The binder, an antibody Fv, covered a tyrosine-rich surface of an SH3 domain-containing protein from Streptomyces. The target's C-terminal loop ran through this site, flanked by a loop from earlier in the chain and by an exposed strand.

Target sequence: MGLAAAALLGGASVPAVAAPAASGASVLATCPDNNWYIADGRTGSSTTNGVNIRSGPSTGCTALGQAQASHNLRYDCYKYDSGYTWTHVLDRTTGISGWIRDDLLTDGGAYYLC

Starting Fv: VH: EVQLVESGGGLVQPGGSLKLSCAASGFTFSDYDMNWVRQAPGKGLEWVARILDSLFNYDTYYADSVKDRFTISRDDSKNTAYLQMNNLKTEDTAVYYCARLGVFKDQPEDYWGQGTLVTVSS VL: QTVVTQEPSLTVSPGGTVTLTCGSSTGAITGGHGANWVQQKPGQAPRGLIGSTNKLLSGTPARFSGSLLGGKAALTLSGVQPEDEAEYYCLLEYKQVIVFGGGTKLTVL

Computed backbone of the complex, before any changes:
């Protein structure tokens, strides 16, 4: 299967099994995705060093920079893509803003949809 | 079992005030946003107001049709949400539902109360 | 002023398949949005059916499914039963504001 998505996050659409199989038509993320706002406002951190901060909520979007685990990230809001949720962040340590997949954030990212 | 029970509806004259209550049980009330949704007779659902949980400073949001007349509030120690309705108009006549809507990440479940009727009439 | 648009009414035969749609005045509903569906039968409170676009809620029969189709949210009923006759609302969230669609009255004949 050449398609995205293990079901890793709550709110994901796919039935159980290890691979997303019977999902409907693929919906591509917008790159860059500038449609966000500060809904959450909490801060958090990445789970590891070297976590890409991307131009849109997809692994296909350009990495703009990286978060390190020690960085202070402001959470804004989240979007769905391919069975994952992605949080728009401001890395307050570097000034870079963009999208990080929620399973790469220690507390799972923003609670509110963009 | 999640339960939401509305109360405080009744007959009121135009320009009057009424306060609705929503008693919640069966979940950790303080962890969730609460909403009021109304339905005028023979009409569809209309979202009225939302109050966020304490983690988000109890921020409030309103439909344009009720802004500056209605105030949503909550008391987490009593597991109760409120809707203060001032300067009521005949178009505010509706069944008012309290709801925990599944618009919160990882919590898609909706829960609705039975509704309480508000009639604004001379 | 976001307006959420649904078909006012649809008719389907028992055992048939019907798809209800939910469109937004702000543009296409993309995979980045979550759409929710509620059912309301006459004289009853609304009941959640689908959250997060395609997540069946507790007690929702498997004949219901949710998806995104052609820039709209969609609710599909396959093998419709007489008890599915109801009004169906979608709702969308924009910047903490919630907007219900006008509702679709589904008649099962």
């Amino acid at each position: 299967m050449g398609l995205a998505a293990a079901a890793l996050l709550g709110g994901a659409s796919v039935p159980a099994v290890a691979a997303p199989a019977a999902s409907g038509a693929s919906v591509l993320a917008t790159c860059p995705d500038n449609n966000w706002y500060i809904a959450d406002g909490r801060t958090g951190s990445s789970t590891t060093n070297g976590v890409n901060i991307r131009s849109g909520p997809s692994t296909g979007c350009t990495a703009l920079g990286q978060a390190q685990a020690s960085h202070n990230l402001r959470y804004d809001c989240y979007k769905y893509d391919s069975g994952y949720t992605w949080t728009h962040v401001l890395d307050r340590t570097t000034g870079i803003s963009g999208w990080i997949r929620d399973d790469l954030l220690t507390d799972g990212g923003a609670y509110y949809l963009c | 079992e999640v339960q939401l029970v509305e109360s405080g509806g009744g007959l009121v004259q135009p320009g009057g005030s009424l306060k609705l209550s929503c008693a919640a049980s069966g979940f950790t009330f303080s962890d969730y946003d609460m909403n009021w949704v109304r339905q005028a007779p023979g009409k569809g659902l209309e979202w009225v107001a939302r109050i966020l949980d304490s983690l988000f400073n109890y921020d409030t949001y309103y439909a344009d049709s009720v802004k500056d007349r209605f105030t949503i509030s909550r008391d987490d120690s009593k597991n109760t949400a409120y809707l203060q309705m001032n300067n009521l108009k005949t178009e505010d006549t509706a069944v008012y539902y309290c709801a925990r809507l599944g618009v919160f990440k990882d919590q898609p479940e909706d829960y609705w109360g039975q509704g309480t009727l508000v009639t604004v009439s001379s | 002023q976001t307006v959420v648009t649904q078909e006012p009414s649809l008719t389907v035969s028992p055992g048939g398949t019907v798809t209800l749609t939910c469109g937004s005045s702000t543009g296409a509903i993309t995979g980045g949005h979550g759409a929710n569906w509620v059912q309301q039968k006459p004289g009853q409170a609304p009941r959640g059916l689908i959250g997060s676009t395609n997540k069946l809620l507790s007690g929702t029969p498997a004949r219901f499914s949710g998806s995104l189709l052609g820039g709209k949210a969609a609710l599909t009923l396959s093998g419709v039963q007489p008890e599915d006759e109801a009004e169906y609302y979608c709702l969308l969230e924009y910047k903490q504001v919630i907007v219900f669609g006008g509702g679709t009255k589904l008649t099962v004949l």

All structures and binding outcomes here were computed rather than measured, and may be mistaken. Numbering is sequential along each chain. Binder residues are marked VH or VL, and unmarked residues belong to the target.

At the start, VH Asp33, VH Leu52, VH Phe56, VH Phe104 and VL Gln96 surrounded Tyr112, while VH Lys105 formed a salt bridge with Asp102.

## Design 1: VL positions 33 and 95

The first design was VL His33Tyr + VL Lys95Arg. The histidine had only grazed Tyr80 and Leu113, and the lysine had rested on Tyr37. With these substitutions, predicted binding improved greatly, and both were carried forward.

In a shifted pose, VL Tyr33 lay against Lys79, Leu113 and Cys114, and VL Arg95 stayed on Tyr37. Both hydrogen-bonded to Asn35 and the Cys114 backbone, and VL Tyr94 also bonded to Asn35. Together they probably secured the end of the target chain.

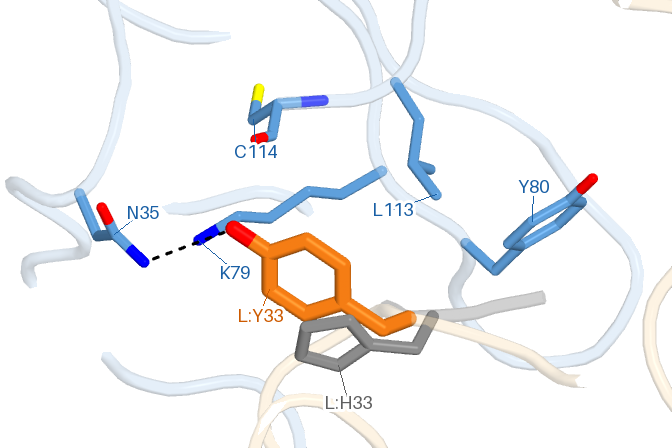
VL His33Tyr near Asn35, Lys79 and Cys114, with the old binder superposed on the new pose (old side chain gray, new orange, target blue). Dashes in these pictures mark polar contacts in a single prediction; the text counts only contacts that most of the models share.

## Design 2: VH positions 33 and 55

Next came VH Asp33Ile + VH Leu55Tyr. The aspartate had hydrogen-bonded to Tyr112, and the leucine had touched Arg42 and Tyr111. Modelled binding was sharply diminished, and the running best stood.

No reliable pose emerged, so there were no contacts to interpret. Isoleucine cannot supply the aspartate's hydrogen bond, though the bulkier tyrosine may also have mattered.

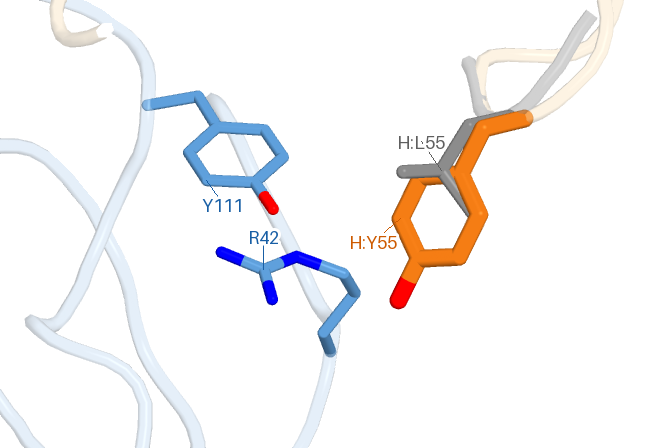
VH Leu55Tyr beside Arg42 and Tyr111, with the variant placed on the earlier pose.

## Design 3: VH position 31 and VL position 96

VH Asp31Ile + VL Gln96Arg replaced an aspartate with no lasting target contact and a glutamine lying against Tyr112. Of the running best and this variant, the better predicted binder was the variant, which took its place.

VL Arg96 kept the Tyr112 contact and reached Ala39, bonding to its backbone. The pose moved, and the VH Lys105 backbone gained a hydrogen bond to Tyr78. VH Ile31 stayed off the target, but its contribution was not separated from the arginine's.

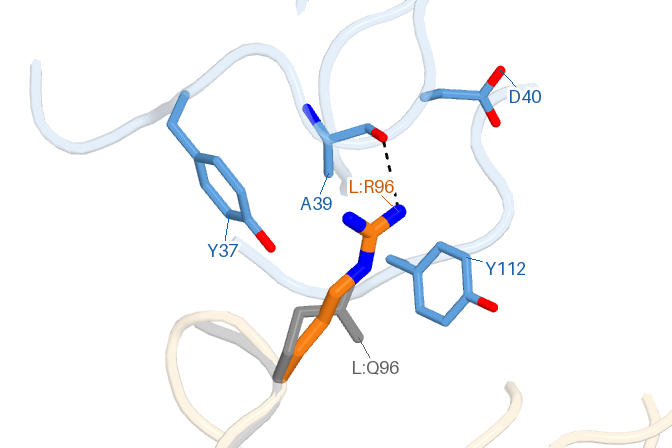
VL Gln96Arg with Tyr37, Ala39 and Tyr112.

## Design 4: VH position 33 and VL position 31

VH Asp33Glu + VL Gly31Trp lengthened the acid bonded to Tyr112 and enlarged a glycine that brushed Lys79. The pair made the Fv bind worse in the prediction and was dropped.

VH Glu33 still bonded to Tyr112 but no longer nestled against it, and VL Trp31 met Val27. A longer acid may fit less snugly, or the indole may have pushed the Fv into its altered pose.

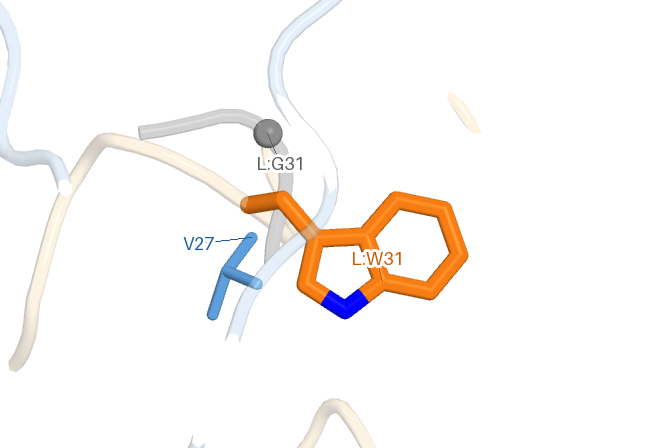
VL Gly31Trp and Val27.

## Design 5: VH positions 52 and 104

In VH Leu52Gly + VH Phe104Arg, both outgoing residues had pressed on Tyr112. This variant's computed binding was weaker than that of the running best.

VH Arg104 contacted Tyr111 and Tyr112, but VH Gly52 made no stable contact, and VH Asp33 lost its hold on Tyr112. Removing the leucine plausibly opened one wall of the pocket around that ring.

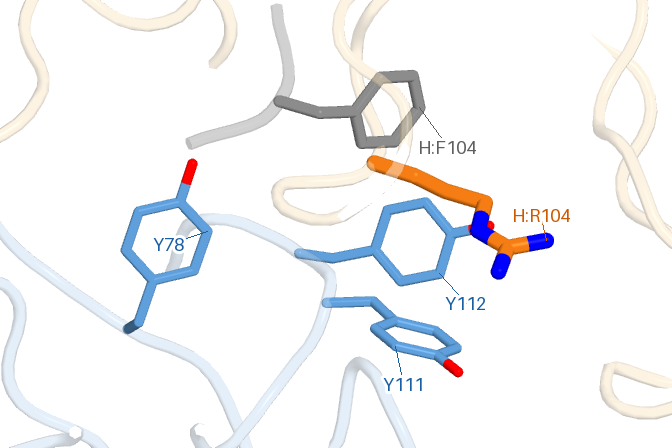
VH Phe104Arg among Tyr78, Tyr111 and Tyr112.

## Design 6: VL positions 94 and 96

VL Tyr94His + VL Arg96Gln changed the tyrosine bonded to Asn35 and the arginine spanning Ala39 and Tyr112. Taking on both brought a large predicted loss of binding.

VL His94 only skimmed Asn35 and Cys114, and VL Gln96 touched Tyr112 alone. The loop bearing Asn35 and Ala39 thus lost hydrogen bonds at both residues, a likely cost.

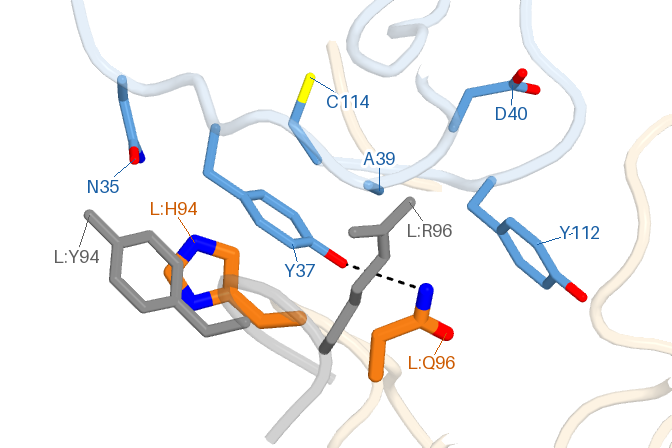
VL Tyr94His + VL Arg96Gln near Asn35, Ala39 and Tyr112.

## Design 7: VH position 104 and VL position 96

VH Phe104Arg + VL Arg96Gln recombined earlier substitutions, replacing the phenylalanine on Tyr112 and the arginine that reached Ala39. With this pairing, modelled binding improved, and the variant became the running best.

VH Arg104 lay along Tyr111 and Tyr112 and hydrogen-bonded to the latter, while VH Lys105 and VH Asp106 closed on Tyr111. Arginine suits tyrosines because its flat guanidinium can both stack and donate hydrogen bonds. In hindsight, VH Leu52Gly and VL Tyr94His were the likelier liabilities in the preceding designs.

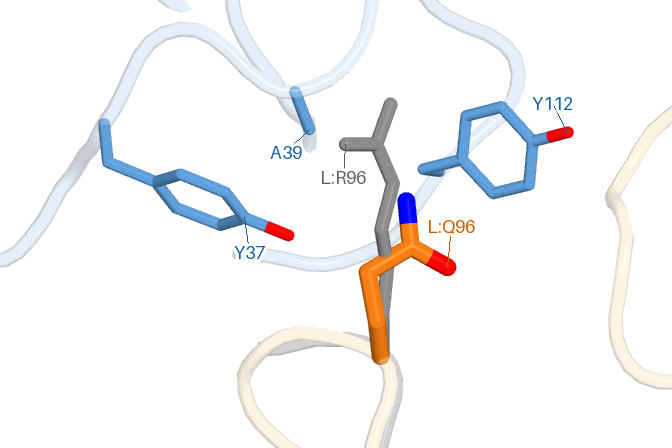
VL Arg96Gln near Tyr37, Ala39 and Tyr112, with the old binder superposed on the new pose.

## Design 8: VH position 33 and VL position 94

Here VH Asp33Tyr + VL Tyr94Phe was examined. The old side chains had hydrogen-bonded to Tyr112 and Asn35, respectively. Predicted binding was severely reduced.

The complex could not be modelled with confidence. Crowding beside Tyr112 and loss of the hydroxyl facing Asn35 were both possible causes.

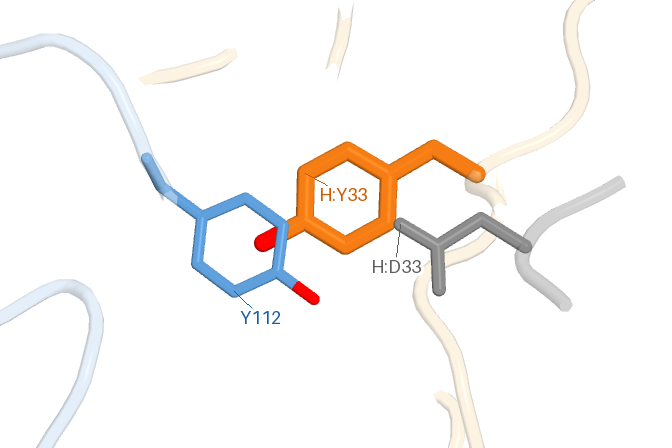
VH Asp33Tyr and Tyr112.

## Design 9: VH position 52 and VL position 33

VH Leu52Ser + VL Tyr33Gln replaced the leucine on Tyr112 and the tyrosine against Lys79, Leu113 and Cys114. Between variant and running best, the prediction favored the running best.

VH Ser52 scarcely reached Tyr112, and VL Gln33 made only glancing contact with Tyr80 and Leu113. The smaller polar side chains apparently left both patches poorly covered.

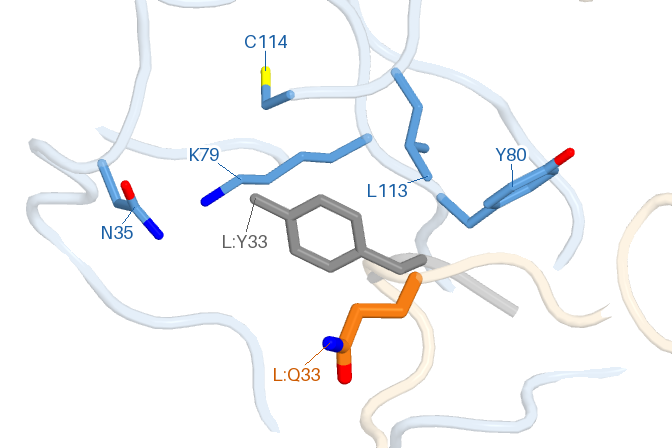
VL Tyr33Gln with Lys79, Tyr80, Leu113 and Cys114.

## Design 10: VH position 56 and VL position 33

VH Phe56Asn + VL Tyr33Gln removed that same tyrosine along with a phenylalanine that covered Asp40, Tyr111 and Tyr112. These substitutions made the Fv a far worse binder in the model.

VH Asn56 touched and hydrogen-bonded to Tyr112 but gave up the other contacts, and VL Gln33 again hardly engaged. The new bond seemingly could not repay the lost aromatic surface.

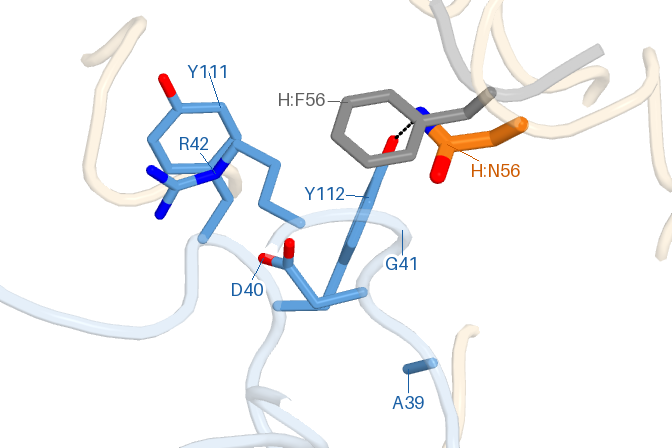
VH Phe56Asn near Asp40, Tyr111 and Tyr112.

## Design 11: VL positions 32 and 55

VL Gly32Leu + VL Lys55Ile altered a glycine bonded backbone to backbone with Tyr80 and a lysine without a settled partner. Computed binding fell below that of the running best.

VL Leu32 kept the backbone bond, and VL Ile55 touched Gly10. However, the pose moved, VL Ser52 left Tyr80, and VL Tyr33 lost its bond to Cys114. Those losses probably outweighed the added packing.

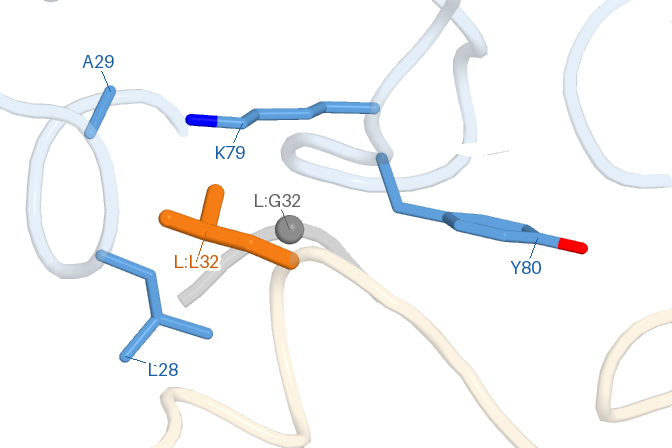
VL Gly32Leu beside Lys79 and Tyr80.

## Design 12: VH position 50 and VL position 93

VH Arg50Leu + VL Glu93Tyr exchanged charged residues at the fringe of Tyr112, the glutamate also brushing Leu113. The expected result was a large loss of binding.

VL Tyr93 settled against Tyr112, while VH Leu50 stayed clear of the target. VH Asp33 lost its packing on Tyr112, and CDR-L1 loosened from Lys79 and Tyr80. The original residues may have shaped the binding site despite touching so little.

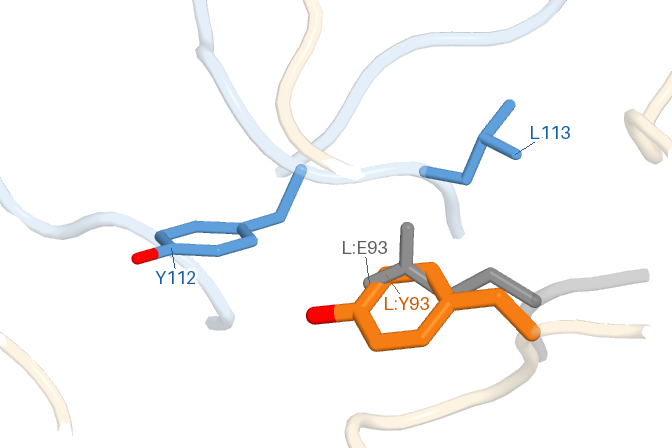
VL Glu93Tyr with Tyr112 and Leu113.

## Design 13: VL positions 30 and 33

VL Thr30Ala + VL Tyr33Arg replaced the threonine on Val27 and the tyrosine between Lys79 and the target's C-terminus. With these, predicted binding weakened.

VL Ala30 lost Val27. VL Arg33 touched Leu113 but sat close to Lys79, where the like charges presumably repelled, and CDR-L3 lost hydrogen bonds to Asn35 and Cys114.

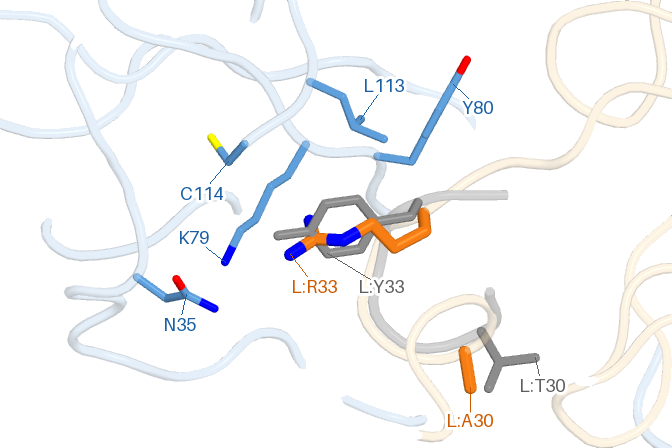
VL Thr30Ala + VL Tyr33Arg near Lys79 and Leu113, with the old binder superposed on the new pose.

## Design 14: VH position 33 and VL position 96

VH Asp33Leu + VL Gln96Val put aliphatic side chains in place of polar neighbors of Tyr112. Modelled binding was greatly diminished.

There was no trustworthy pose to inspect. Every design lacking a carboxylate at VH position 33 had ended this way, suggesting that the acid mattered, although each carried another substitution.

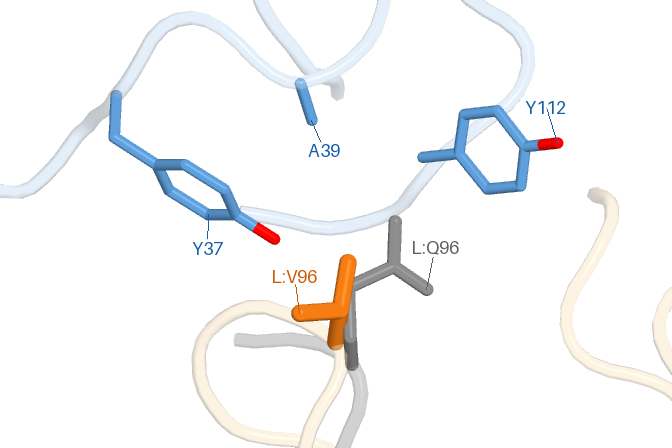
VL Gln96Val with Tyr37, Ala39 and Tyr112.

## Design 15: VL positions 33 and 54

VL Tyr33His + VL Asn54Leu shrank the ring against Lys79, Leu113 and Cys114 and replaced an asparagine with no persistent contact. Of the two designs, the running best was the better predicted binder.

VL His33 held Leu113 and Cys114, including the backbone bond, but missed Lys79. VL Leu54 found no partner, and CDR-L2 rearranged its contacts with Tyr80. Either difference could have been costly.

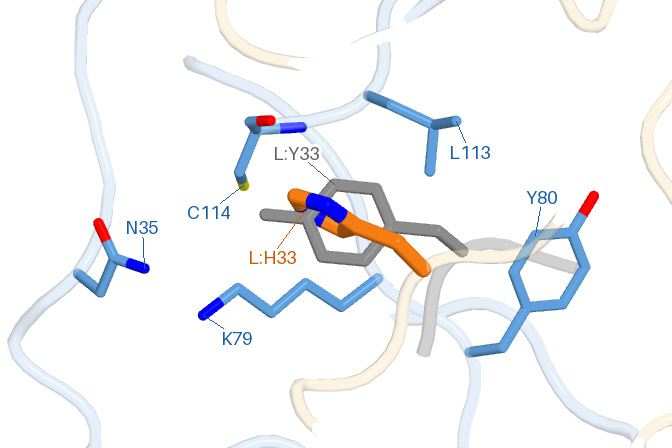
VL Tyr33His beside Lys79, Leu113 and Cys114.

## Design 16: VL positions 30 and 33 again

VL Thr30Ala + VL Tyr33His revisited the threonine on Val27 and the same tyrosine. The pair made computed binding worse.

VL Ala30 lay off the target, and VL His33 retained only Cys114. Every replacement for VL Tyr33 had lost the packing against Lys79, hinting that tyrosine's long aromatic side chain was needed to bridge strand and tail.

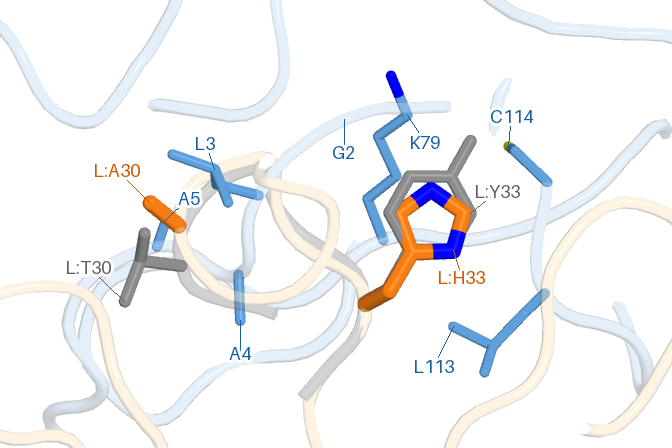
VL Thr30Ala + VL Tyr33His with Lys79, Leu113 and Cys114, the old binder superposed on the new pose.

## Design 17: VL positions 55 and 95

VL Lys55Phe + VL Arg95Phe replaced an unengaged lysine and the arginine that held Asn35, Tyr37 and Cys114. This variant's predicted binding was much weaker than that of the running best.

VL Phe55 remained unengaged, VL Phe95 kept only Tyr37, and VL Tyr94 lost its bond to Asn35. Collapse of this polar network was the likely cause.

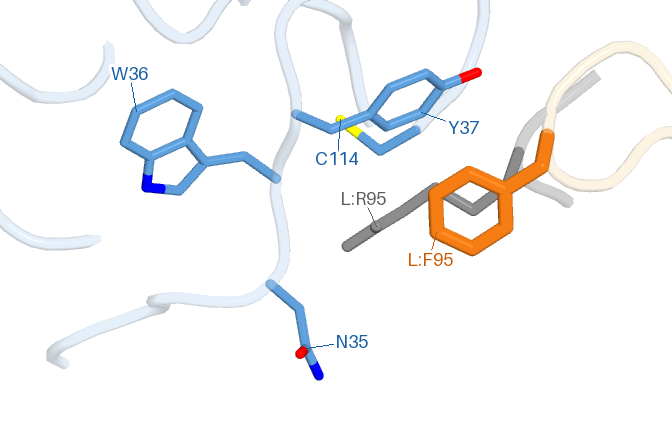
VL Arg95Phe near Asn35, Tyr37 and Cys114.

## What the predictions favored

The best overall was design 7, predicted to bind far better than the start and modelled with a confident interface. It carried VH Asp31Ile + VH Phe104Arg + VL His33Tyr + VL Lys95Arg.

Final Fv: VH: EVQLVESGGGLVQPGGSLKLSCAASGFTFSIYDMNWVRQAPGKGLEWVARILDSLFNYDTYYADSVKDRFTISRDDSKNTAYLQMNNLKTEDTAVYYCARLGVRKDQPEDYWGQGTLVTVSS VL: QTVVTQEPSLTVSPGGTVTLTCGSSTGAITGGYGANWVQQKPGQAPRGLIGSTNKLLSGTPARFSGSLLGGKAALTLSGVQPEDEAEYYCLLEYRQVIVFGGGTKLTVL

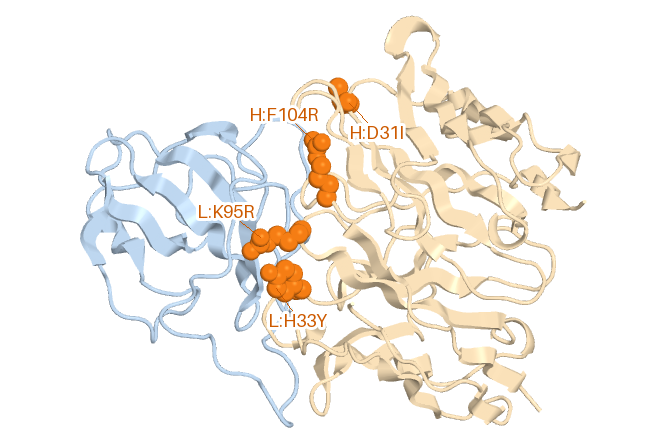
The final complex, with the target pale blue, the binder pale orange and side chains that differ from the start as orange spheres.

Because substitutions came in pairs, individual preferences remain inferences. The predictions favored enclosing Tyr112 with a short acid at VH 33, hydrophobic walls from VH Leu52 and VH Phe56, and arginine at VH 104 alongside glutamine at VL 96. VH Lys105, never varied, supplied the salt bridge to Asp102. Around Asn35 and the C-terminus, they favored tyrosines at VL 33 and VL 94 and arginine at VL 95, side chains able both to pack and to hydrogen-bond.

They disfavored designs that removed the acid, shrank the walls around Tyr112, put positive charge beside Lys79, enlarged the CDR-L1 glycines, or replaced VH Arg50 and VL Glu93 together. Extra hydrophobic bulk was generally a poor trade for an established hydrogen bond.